The target is the cytochrome b5 heme-binding domain of membrane steroid-binding protein 2 from Arabidopsis thaliana. Its sequence is: EITEEELKLYDGSDSKKPLLMAIKGQIYDVSQSRMFYGPGGPYALFAGKDASRALAKMSFEDQDLTGDISGLGAFELEALQDWEYKFMSKYVKVGTIQ

The site is a largely helical surface rich in aromatic side chains, and the binder is an antibody Fv that starts as: VH: QVQLVQSGAEVKKPGSSVKVSCKASGYTFTSNRFEWVRQAPGQGLEWMGIINSKSGETDYNQRFKGRVTITADESTSTAYMELSSLRSEDTAVYYCARRIYEFSRSLELWGQGTLVTVSS VL: DIVMTQTPLSLSVTPGQPASISCRSSQSLEFLLGIIFLHWYLQKPGQSPQLLIYEASNRASGVPDRFSGSGSGTDFTLKISRVEAEDVGVYYCMQQFRIPGTFGQGTKLEIK

Predicted complex (target, then binder):
């Protein structure tokens, strides 16, 4: 269990640390997809972040890199749940956000 | 088998409104969503809007903002699309459609279409 | 709005010959995990649209294997390996990545 601030250390900048990403307070190890989430990859912006809002909106915008899902509509919340299930099927949960 | 059955053709005058119904019949355990698409004569397809029939939440193509109202009655498995302030360019076949698989967002089920003719 | 551009707008094909329809979007239709929100529909004369291909490359139930879809990002293709008389109609690509969903202009396929 770690803080959102501590999660930022797992963005691939330190090659000795795994690549981590949070969704709805659950932390996933995305290291198997380093080509995508590692530095320079197309999904690098999500590494070390809670991406809940970004998944709900299917957004690459920096302001959506947050666990704050307040104000989202039902369609966006359903999308977030669908993406969460896809991540659970592919990546290992390794912790939670405080 | 699941079917979408729409109300019959209508002839309307400019400035009036039309309300088209779409009833889902047969067994369904898929999406709670109804979507509406129209097609003017000889033209392509234009997405109008969507409703979640359980929550009542809607979203609309902004080209119709203020003129389109989509509603649903979950107890009868029926959605309605009302288009107000009709113009001649609203003459079209109006389709309802539904997803079977929510995540893909593809429209697997289509109603038979309802022709709405707007003429003076 | 995401603009969907189809080419050609009309296609006349000898039975048994292949056909190819291109669809280009004004922005990428994929987000994560390789999932692409691009679908193909066929509208046969006098009928409602029917789903042919979902997520760029997956055939819908009951669609013959002579139909295939491919592409990623902004460029997509529908192919018919051998056109048959029943394939006549108008083919539409559609994106459902962003609201409003949008369709290409359509490609009318005829037999010559």
């Amino acid at each position: 269990e770690i803080t959102e601030e501590e999660l930022k250390l797992y963005d691939g900048s330190d090659s000795k640390k795994p690549l981590l990403m949070a969704i709805k307070g659950q932390i996933y190890d995305v290291s198997q997809s380093r080509m995508f989430y590692g530095p320079g990859g197309p999904y690098a912006l999500f590494a070390g972040k809670d991406a809940s809002r970004a998944l709900a909106k299917m957004s690459f915008e920096d302001q959506d890199l947050t666990g704050d899902i307040s104000g989202l509509g039902a369609f966006e919340l359903e999308a977030l749940q669908d993406w969460e299930y896809k991540f659970m099927s592919k990546y290992v949960k390794v912790g939670t956000i405080q | 088998q699941v079917q979408l059955v729409q109300s019959g053709a209508e002839v309307k005058k400019p400035g009036s409104s039309v309300k088209v119904s779409c009833k889902a019949s047969g067994y369904t355990f898929t999406s709670n969503r109804f979507e509406w698409v129209r097609q003017a004569p000889g033209q392509g397809l234009e997405w109008m809007g969507i409703i979640n029939s359980k929550s009542g939440e809607t979203d609309y193509n902004q080209r119709f903002k203020g003129r389109v109202t989509i509603t649903a009655d979950e107890s009868t498995s029926t959605a309605y699309m009302e288009l107000s302030s009709l113009r001649s360019e609203d003459t079209a076949v109006y389709y309802c459609a539904r997803r079977i698989y929510e995540f893909s967002r593809s429209l697997e089920l289509w109603g038979q279409g309802t022709l709405v003719t707007v003429s003076s | 709005d995401i603009v969907m551009t189809q080419t050609p707008l009309s296609l006349s094909v000898t039975p048994g010959q292949p056909a190819s329809i291109s669809c280009r979007s004004s922005q990428s239709l994929e987000f994560l995990l390789g999932i692409i929100f691009l679908h193909w529909y066929l509208q046969k004369p006098g009928q409602s649209p029917q789903l042919l291909i979902y997520e760029a490359s997956n055939r819908a139930s009951g669609v013959p294997d002579r139909f295939s879809g491919s592409g990623s990002g902004t460029d997509f293709t529908l192919k018919i390996s051998r056109v048959e008389a029943e394939d006549v109609g108008v083919y539409y690509c559609m994106q459902q990545f962003r609201i409003p969903g949008t369709f290409g202009q359509g490609t009318k396929l005829e037999i010559k």

Binder residues carry HC or LC for heavy or light chain, and unprefixed residues belong to the target. Numbering is sequential along each chain. The LC initially faces a hydrophobic patch that includes Y43, F46, M58, W83 and F87, while the HC meets A74, F75 and the acidic E78 and D82. All structures and binding effects are computed predictions, not measurements.

The first variant combines HC I100L, at a position with no lasting target contact, and LC L32P, where leucine lies against Y43, F46, W83 and F87. Predicted affinity falls sharply. Proline retains only Y43 and F46, suggesting that its compact ring covers the aromatic patch less well, although the HC substitution may share the blame.

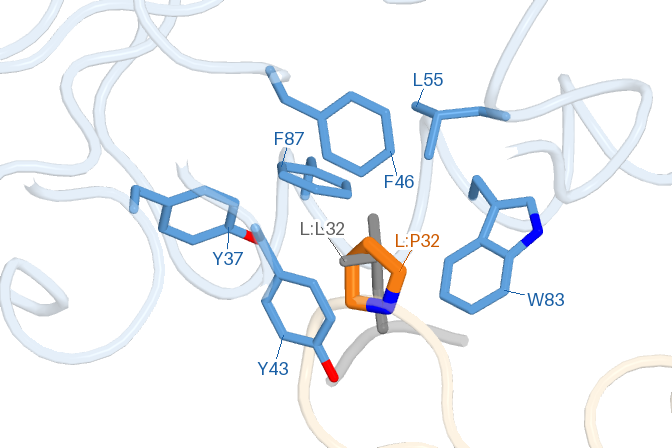
LC L32P near Y43, F46, W83 and F87, with the old side chain gray, the new one orange and target residues blue. Each close-up shows one of several predicted models, with close polar atoms joined by dashes; the text goes by what most predictions agree on, which may be fewer bonds.

HC N52V replaces an asparagine that touches F75 and hydrogen-bonds to E78, and LC F37L replaces a ring resting on M58 and W83. The pair is predicted to destabilize the complex. Valine touches E78 without bonding, and leucine reaches only M58, so thinner coverage of F75 and W83 is a plausible cause.

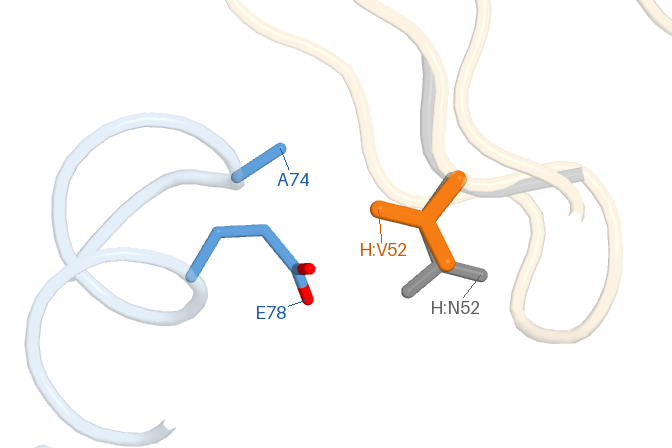
HC N52V near A74 and E78, with the old binder overlaid on the new pose.

HC N52H alters the same neighbor of F75 and E78, while LC L32P again removes leucine from the aromatic patch. Predicted affinity is essentially unchanged, and the starting design stands. Histidine keeps F75 and the E78 hydrogen bond and adds A74, perhaps offsetting proline's failure to reach W83.

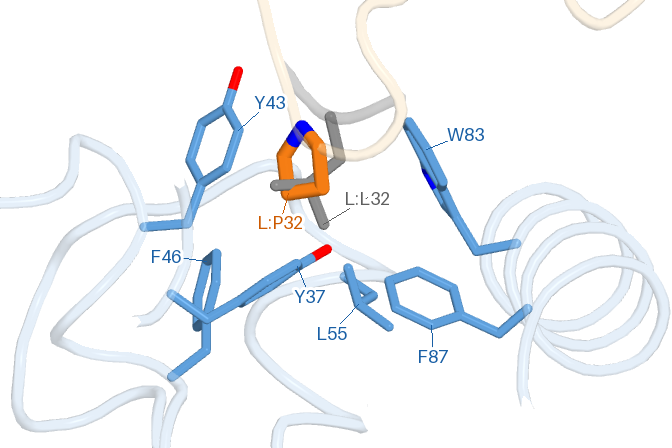
LC L32P beside Y43, F46, W83 and F87.

The next variant carries HC T58W, LC F37I and LC R98L. The threonine grazes F75, the phenylalanine contacts M58 and W83, and the arginine hydrogen-bonds to the backbone of K57 and M58. It is far inferior by the score. Tryptophan still only grazes F75, isoleucine misses W83, and leucine cannot make the backbone bonds. The salt bridge to E78 also passes from HC R33 to HC R99, so several disturbances may contribute.

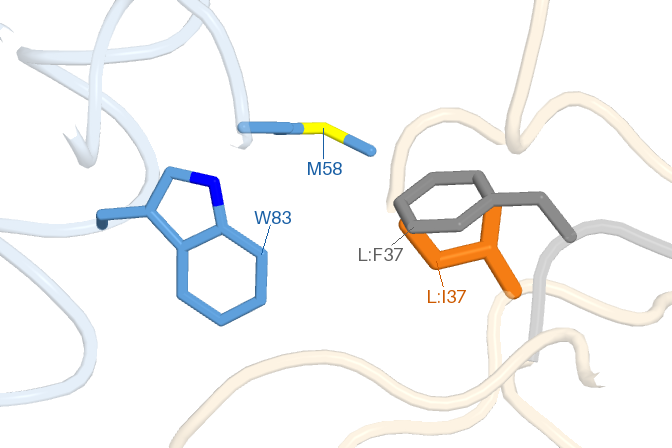
LC F37I beside M58 and W83.

HC E102Y removes an acid near E78, LC R98W replaces the backbone-binding arginine, and LC F31D replaces a ring nestled among F46, L55, M58, S59, F60 and W83. Predicted affinity falls steeply. No reliable pose emerges, so new contacts cannot be assigned, though a carboxylate should be costly in such hydrophobic surroundings.

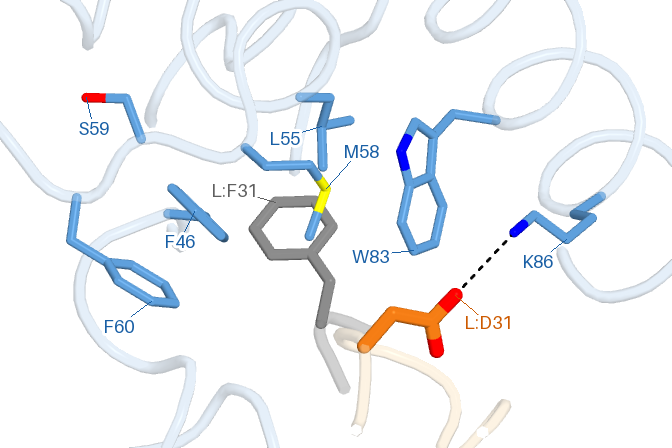
LC F31D with F46, L55, M58, F60 and W83.

HC F29L, at a position without steady target contact, accompanies LC L32P, at the leucine touching four aromatic rings. The variant is inferior by the score. Proline again holds only Y43 and F46, and the missing W83 and F87 contacts probably contribute.

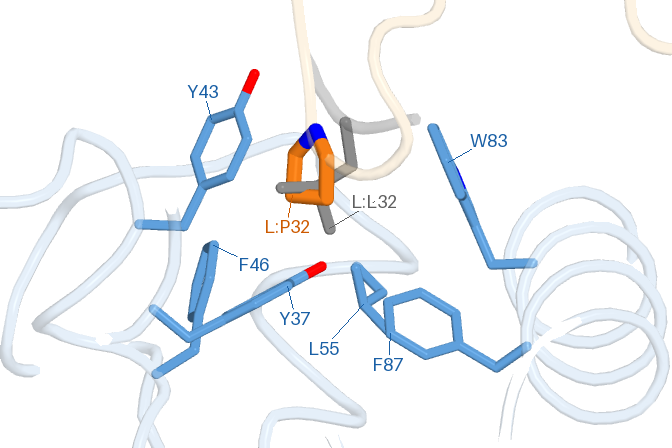
LC L32P facing Y43, F46, W83 and F87.

HC E102R reverses the charge near E78, while LC F31H and LC L32I alter adjacent residues that share F46 and W83. Together they are predicted to destabilize the complex greatly. The binder cannot be placed with confidence. Polar histidine may suit the hydrophobic patch poorly, but its effect is not isolated.

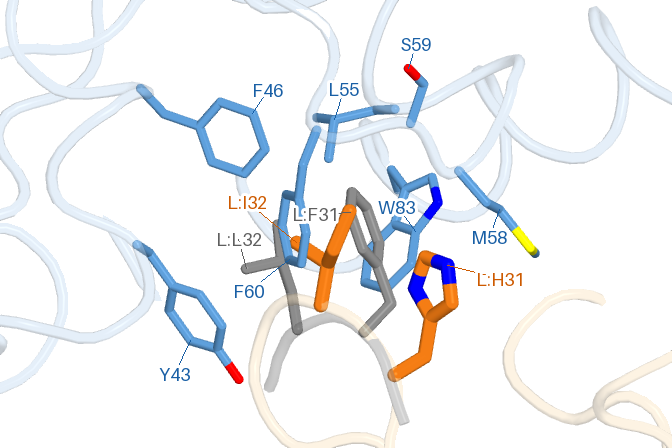
LC L32I and LC F31H with Y43, F46, M58, F60 and W83.

LC L33Y and LC I35D replace two aliphatic residues lying on W83 and K86, the leucine also touching F87. Predicted affinity falls. Tyrosine shifts toward F36, Y37 and Y43, hydrogen-bonding to Y37 and Y91, while aspartate keeps W83 and forms a salt bridge with K86. The new polar bonds apparently do not repay the lost packing and the cost of shedding water.

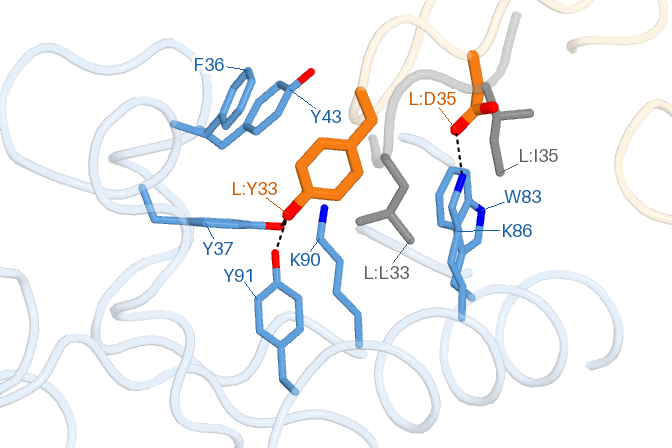
LC L33Y and LC I35D among Y37, Y43, W83, K86 and Y91.

HC N52F removes the amide bonded to E78, and LC L32I moves the branch point of the leucine in the aromatic patch. Predicted affinity stays about level, and neither substitution is kept. Phenylalanine contacts A74, F75 and E78, while isoleucine trades F46 for F60, which suggests a roughly even exchange.

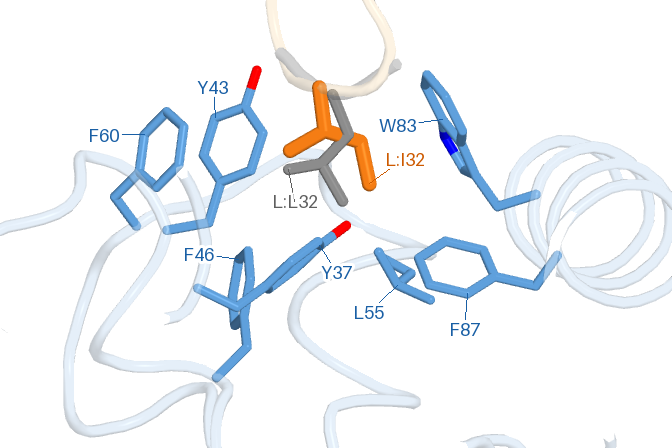
LC L32I near Y43, F46, F60, W83 and F87.

HC E57F replaces a glutamate that runs along G73, A74 and F75 and bonds to the A74 backbone. HC F103W enlarges a ring touching D82, W83 and K86. The variant is comparable by the score and is not adopted. Phenylalanine meets A74 and L77, and tryptophan holds K86 only through a backbone hydrogen bond. A new salt bridge from HC R33 to D82 may help balance the losses.

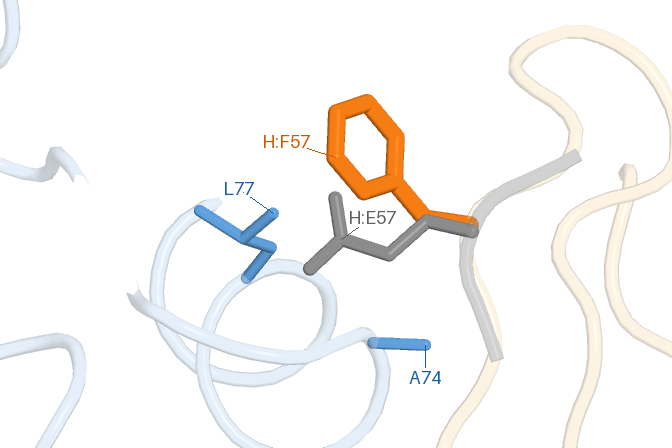
HC E57F near A74 and L77, with the old binder overlaid on the new pose.

HC F103G deletes the ring on D82, W83 and K86, alongside LC L32P in the aromatic patch. The combination is predicted to destabilize the complex. Glycine makes a backbone hydrogen bond to K86, and proline gains Y37, but both positions let go of W83, a likely part of the cost.

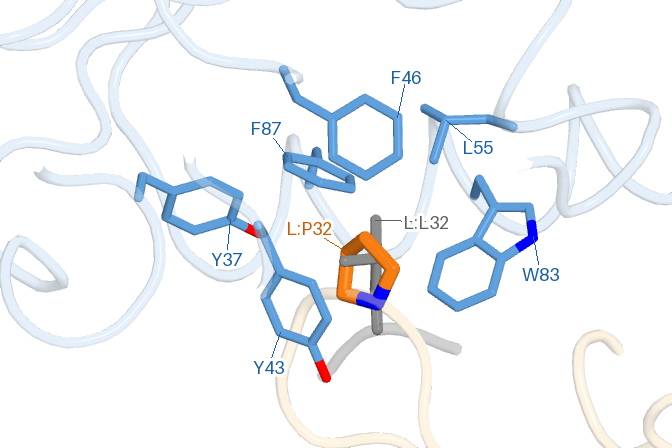
LC L32P with Y37, Y43, F46, W83 and F87.

LC I35T shortens a side chain on W83 and K86, and LC I99R lengthens one with no stable target contact. Predicted affinity rises, making this the best design so far. Threonine keeps W83, arginine reaches F75, and LC L32 adds Y37 and L55. The gain may come from arginine lying against the ring, a closer fit of the first LC loop, or both.

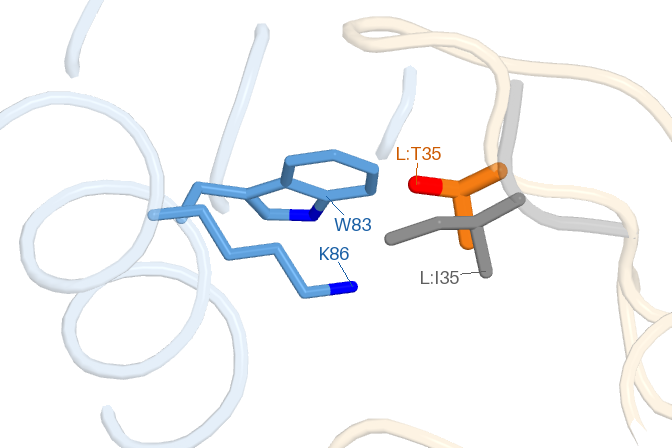
LC I35T beside W83 and K86.

On this background, HC N32K and HC E102Q replace residues that only brush E78 and D82, respectively, and LC Q96N changes one that does not engage the target. The variant is superior by the score, and all three substitutions carry forward. Only the new glutamine makes a steady contact, a hydrogen bond to Q81. A neutral amide plausibly suits this acidic stretch better than a carboxylate, though the other two may act indirectly.

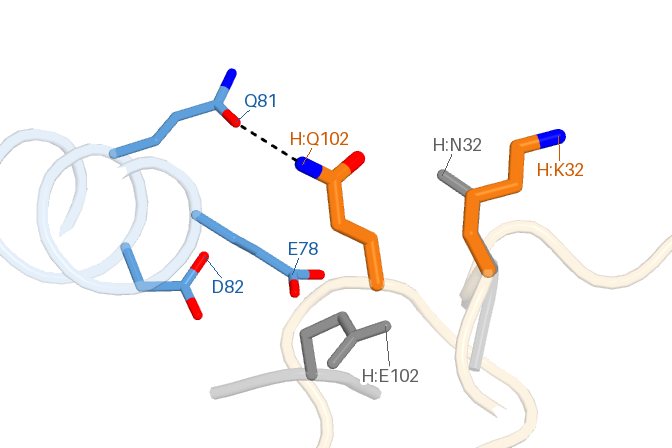
HC E102Q and HC N32K with E78, Q81 and D82.

HC N52D changes an asparagine that now touches only F75, HC S106A a serine without steady contact, and LC L32V the leucine spanning Y37, Y43, F46, L55, W83 and F87. The set is predicted to stabilize the complex and gives the best design so far. Aspartate adds A74 but sits near the like-charged E78, valine keeps everything except Y37, and alanine remains unengaged. These contacts do not readily explain the gain.

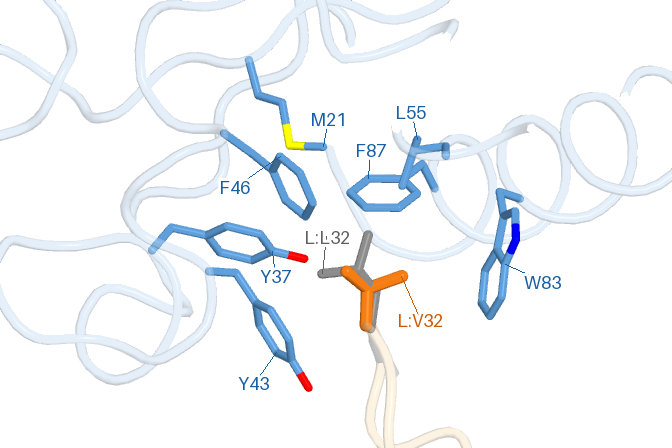
LC L32V among Y37, Y43, F46, L55, W83 and F87.

LC F31I replaces the ring contacting F46, L55, M58, F60 and W83, while LC R98L removes the arginine bonded to the K57 and M58 backbone. Predicted affinity falls by a wide margin. Isoleucine preserves a backbone bond to Y43 but rests on only F60 and W83, and leucine finds no steady partner. Both substitutions release M58, probably loosening this side of the interface.

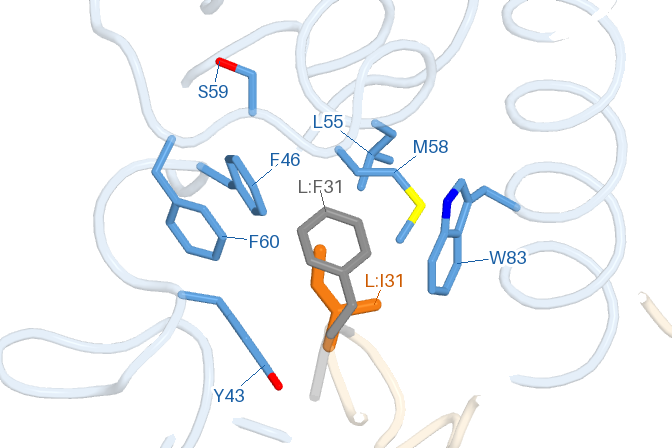
LC F31I with Y43, F46, L55, M58, F60 and W83.

HC D52Y and HC E57M replace two acids on A74 and F75, the glutamate also touching G73 and bonding to the A74 backbone. The variant is greatly inferior by the score. Tyrosine gains a hydrogen bond to E78, but methionine retains only A74. HC R33 and HC I50 also lose F75, and HC R33 its salt bridge, suggesting that one new bond cannot compensate for a disrupted cluster.

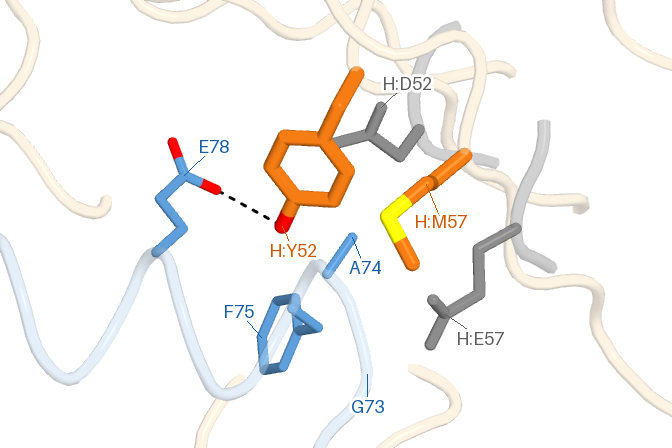
HC D52Y and HC E57M beside G73, A74, F75 and E78.

The best design overall carries HC N32K, HC N52D, HC E102Q and HC S106A together with LC L32V, LC I35T, LC Q96N and LC I99R. Its predicted affinity is far above that of the start, and its interface is modelled with confidence. Its sequence is: VH: QVQLVQSGAEVKKPGSSVKVSCKASGYTFTSKRFEWVRQAPGQGLEWMGIIDSKSGETDYNQRFKGRVTITADESTSTAYMELSSLRSEDTAVYYCARRIYQFSRALELWGQGTLVTVSS VL: DIVMTQTPLSLSVTPGQPASISCRSSQSLEFVLGTIFLHWYLQKPGQSPQLLIYEASNRASGVPDRFSGSGSGTDFTLKISRVEAEDVGVYYCMQNFRRPGTFGQGTKLEIK

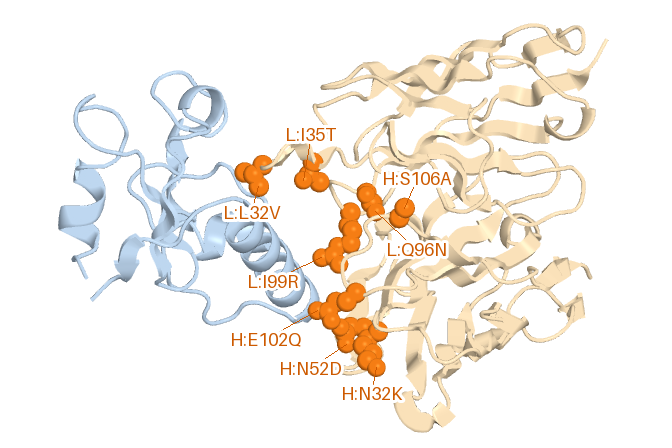
The final complex, with the target pale blue, the binder pale orange and side chains that differ from the start as orange spheres.

The predictions favor a binder that covers the hydrophobic patch with its first LC loop: aromatic rings at LC F31 and LC F37, branched aliphatic residues at LC V32 and LC L33, and a small neutral side chain at LC T35. LC R98 adds hydrogen bonds to the target backbone. F75 is best surrounded by HC R33, HC I50, HC D52, HC E57 and LC R99, with HC R33 paired to E78 and HC E57 bonded to A74. Along the acidic helix, the favored arrangement places neutral HC Q102 at Q81, the HC F103 ring against Y85 and basic HC R105 at D82.

Because substitutions always come in groups, individual preferences remain inferences. Still, every variant replacing LC F31, LC F37 or LC R98 is inferior by the score, and none containing LC L32P is superior. The predictions argue against those changes, and against trading established packing on W83 and F75 for extra polar bonds.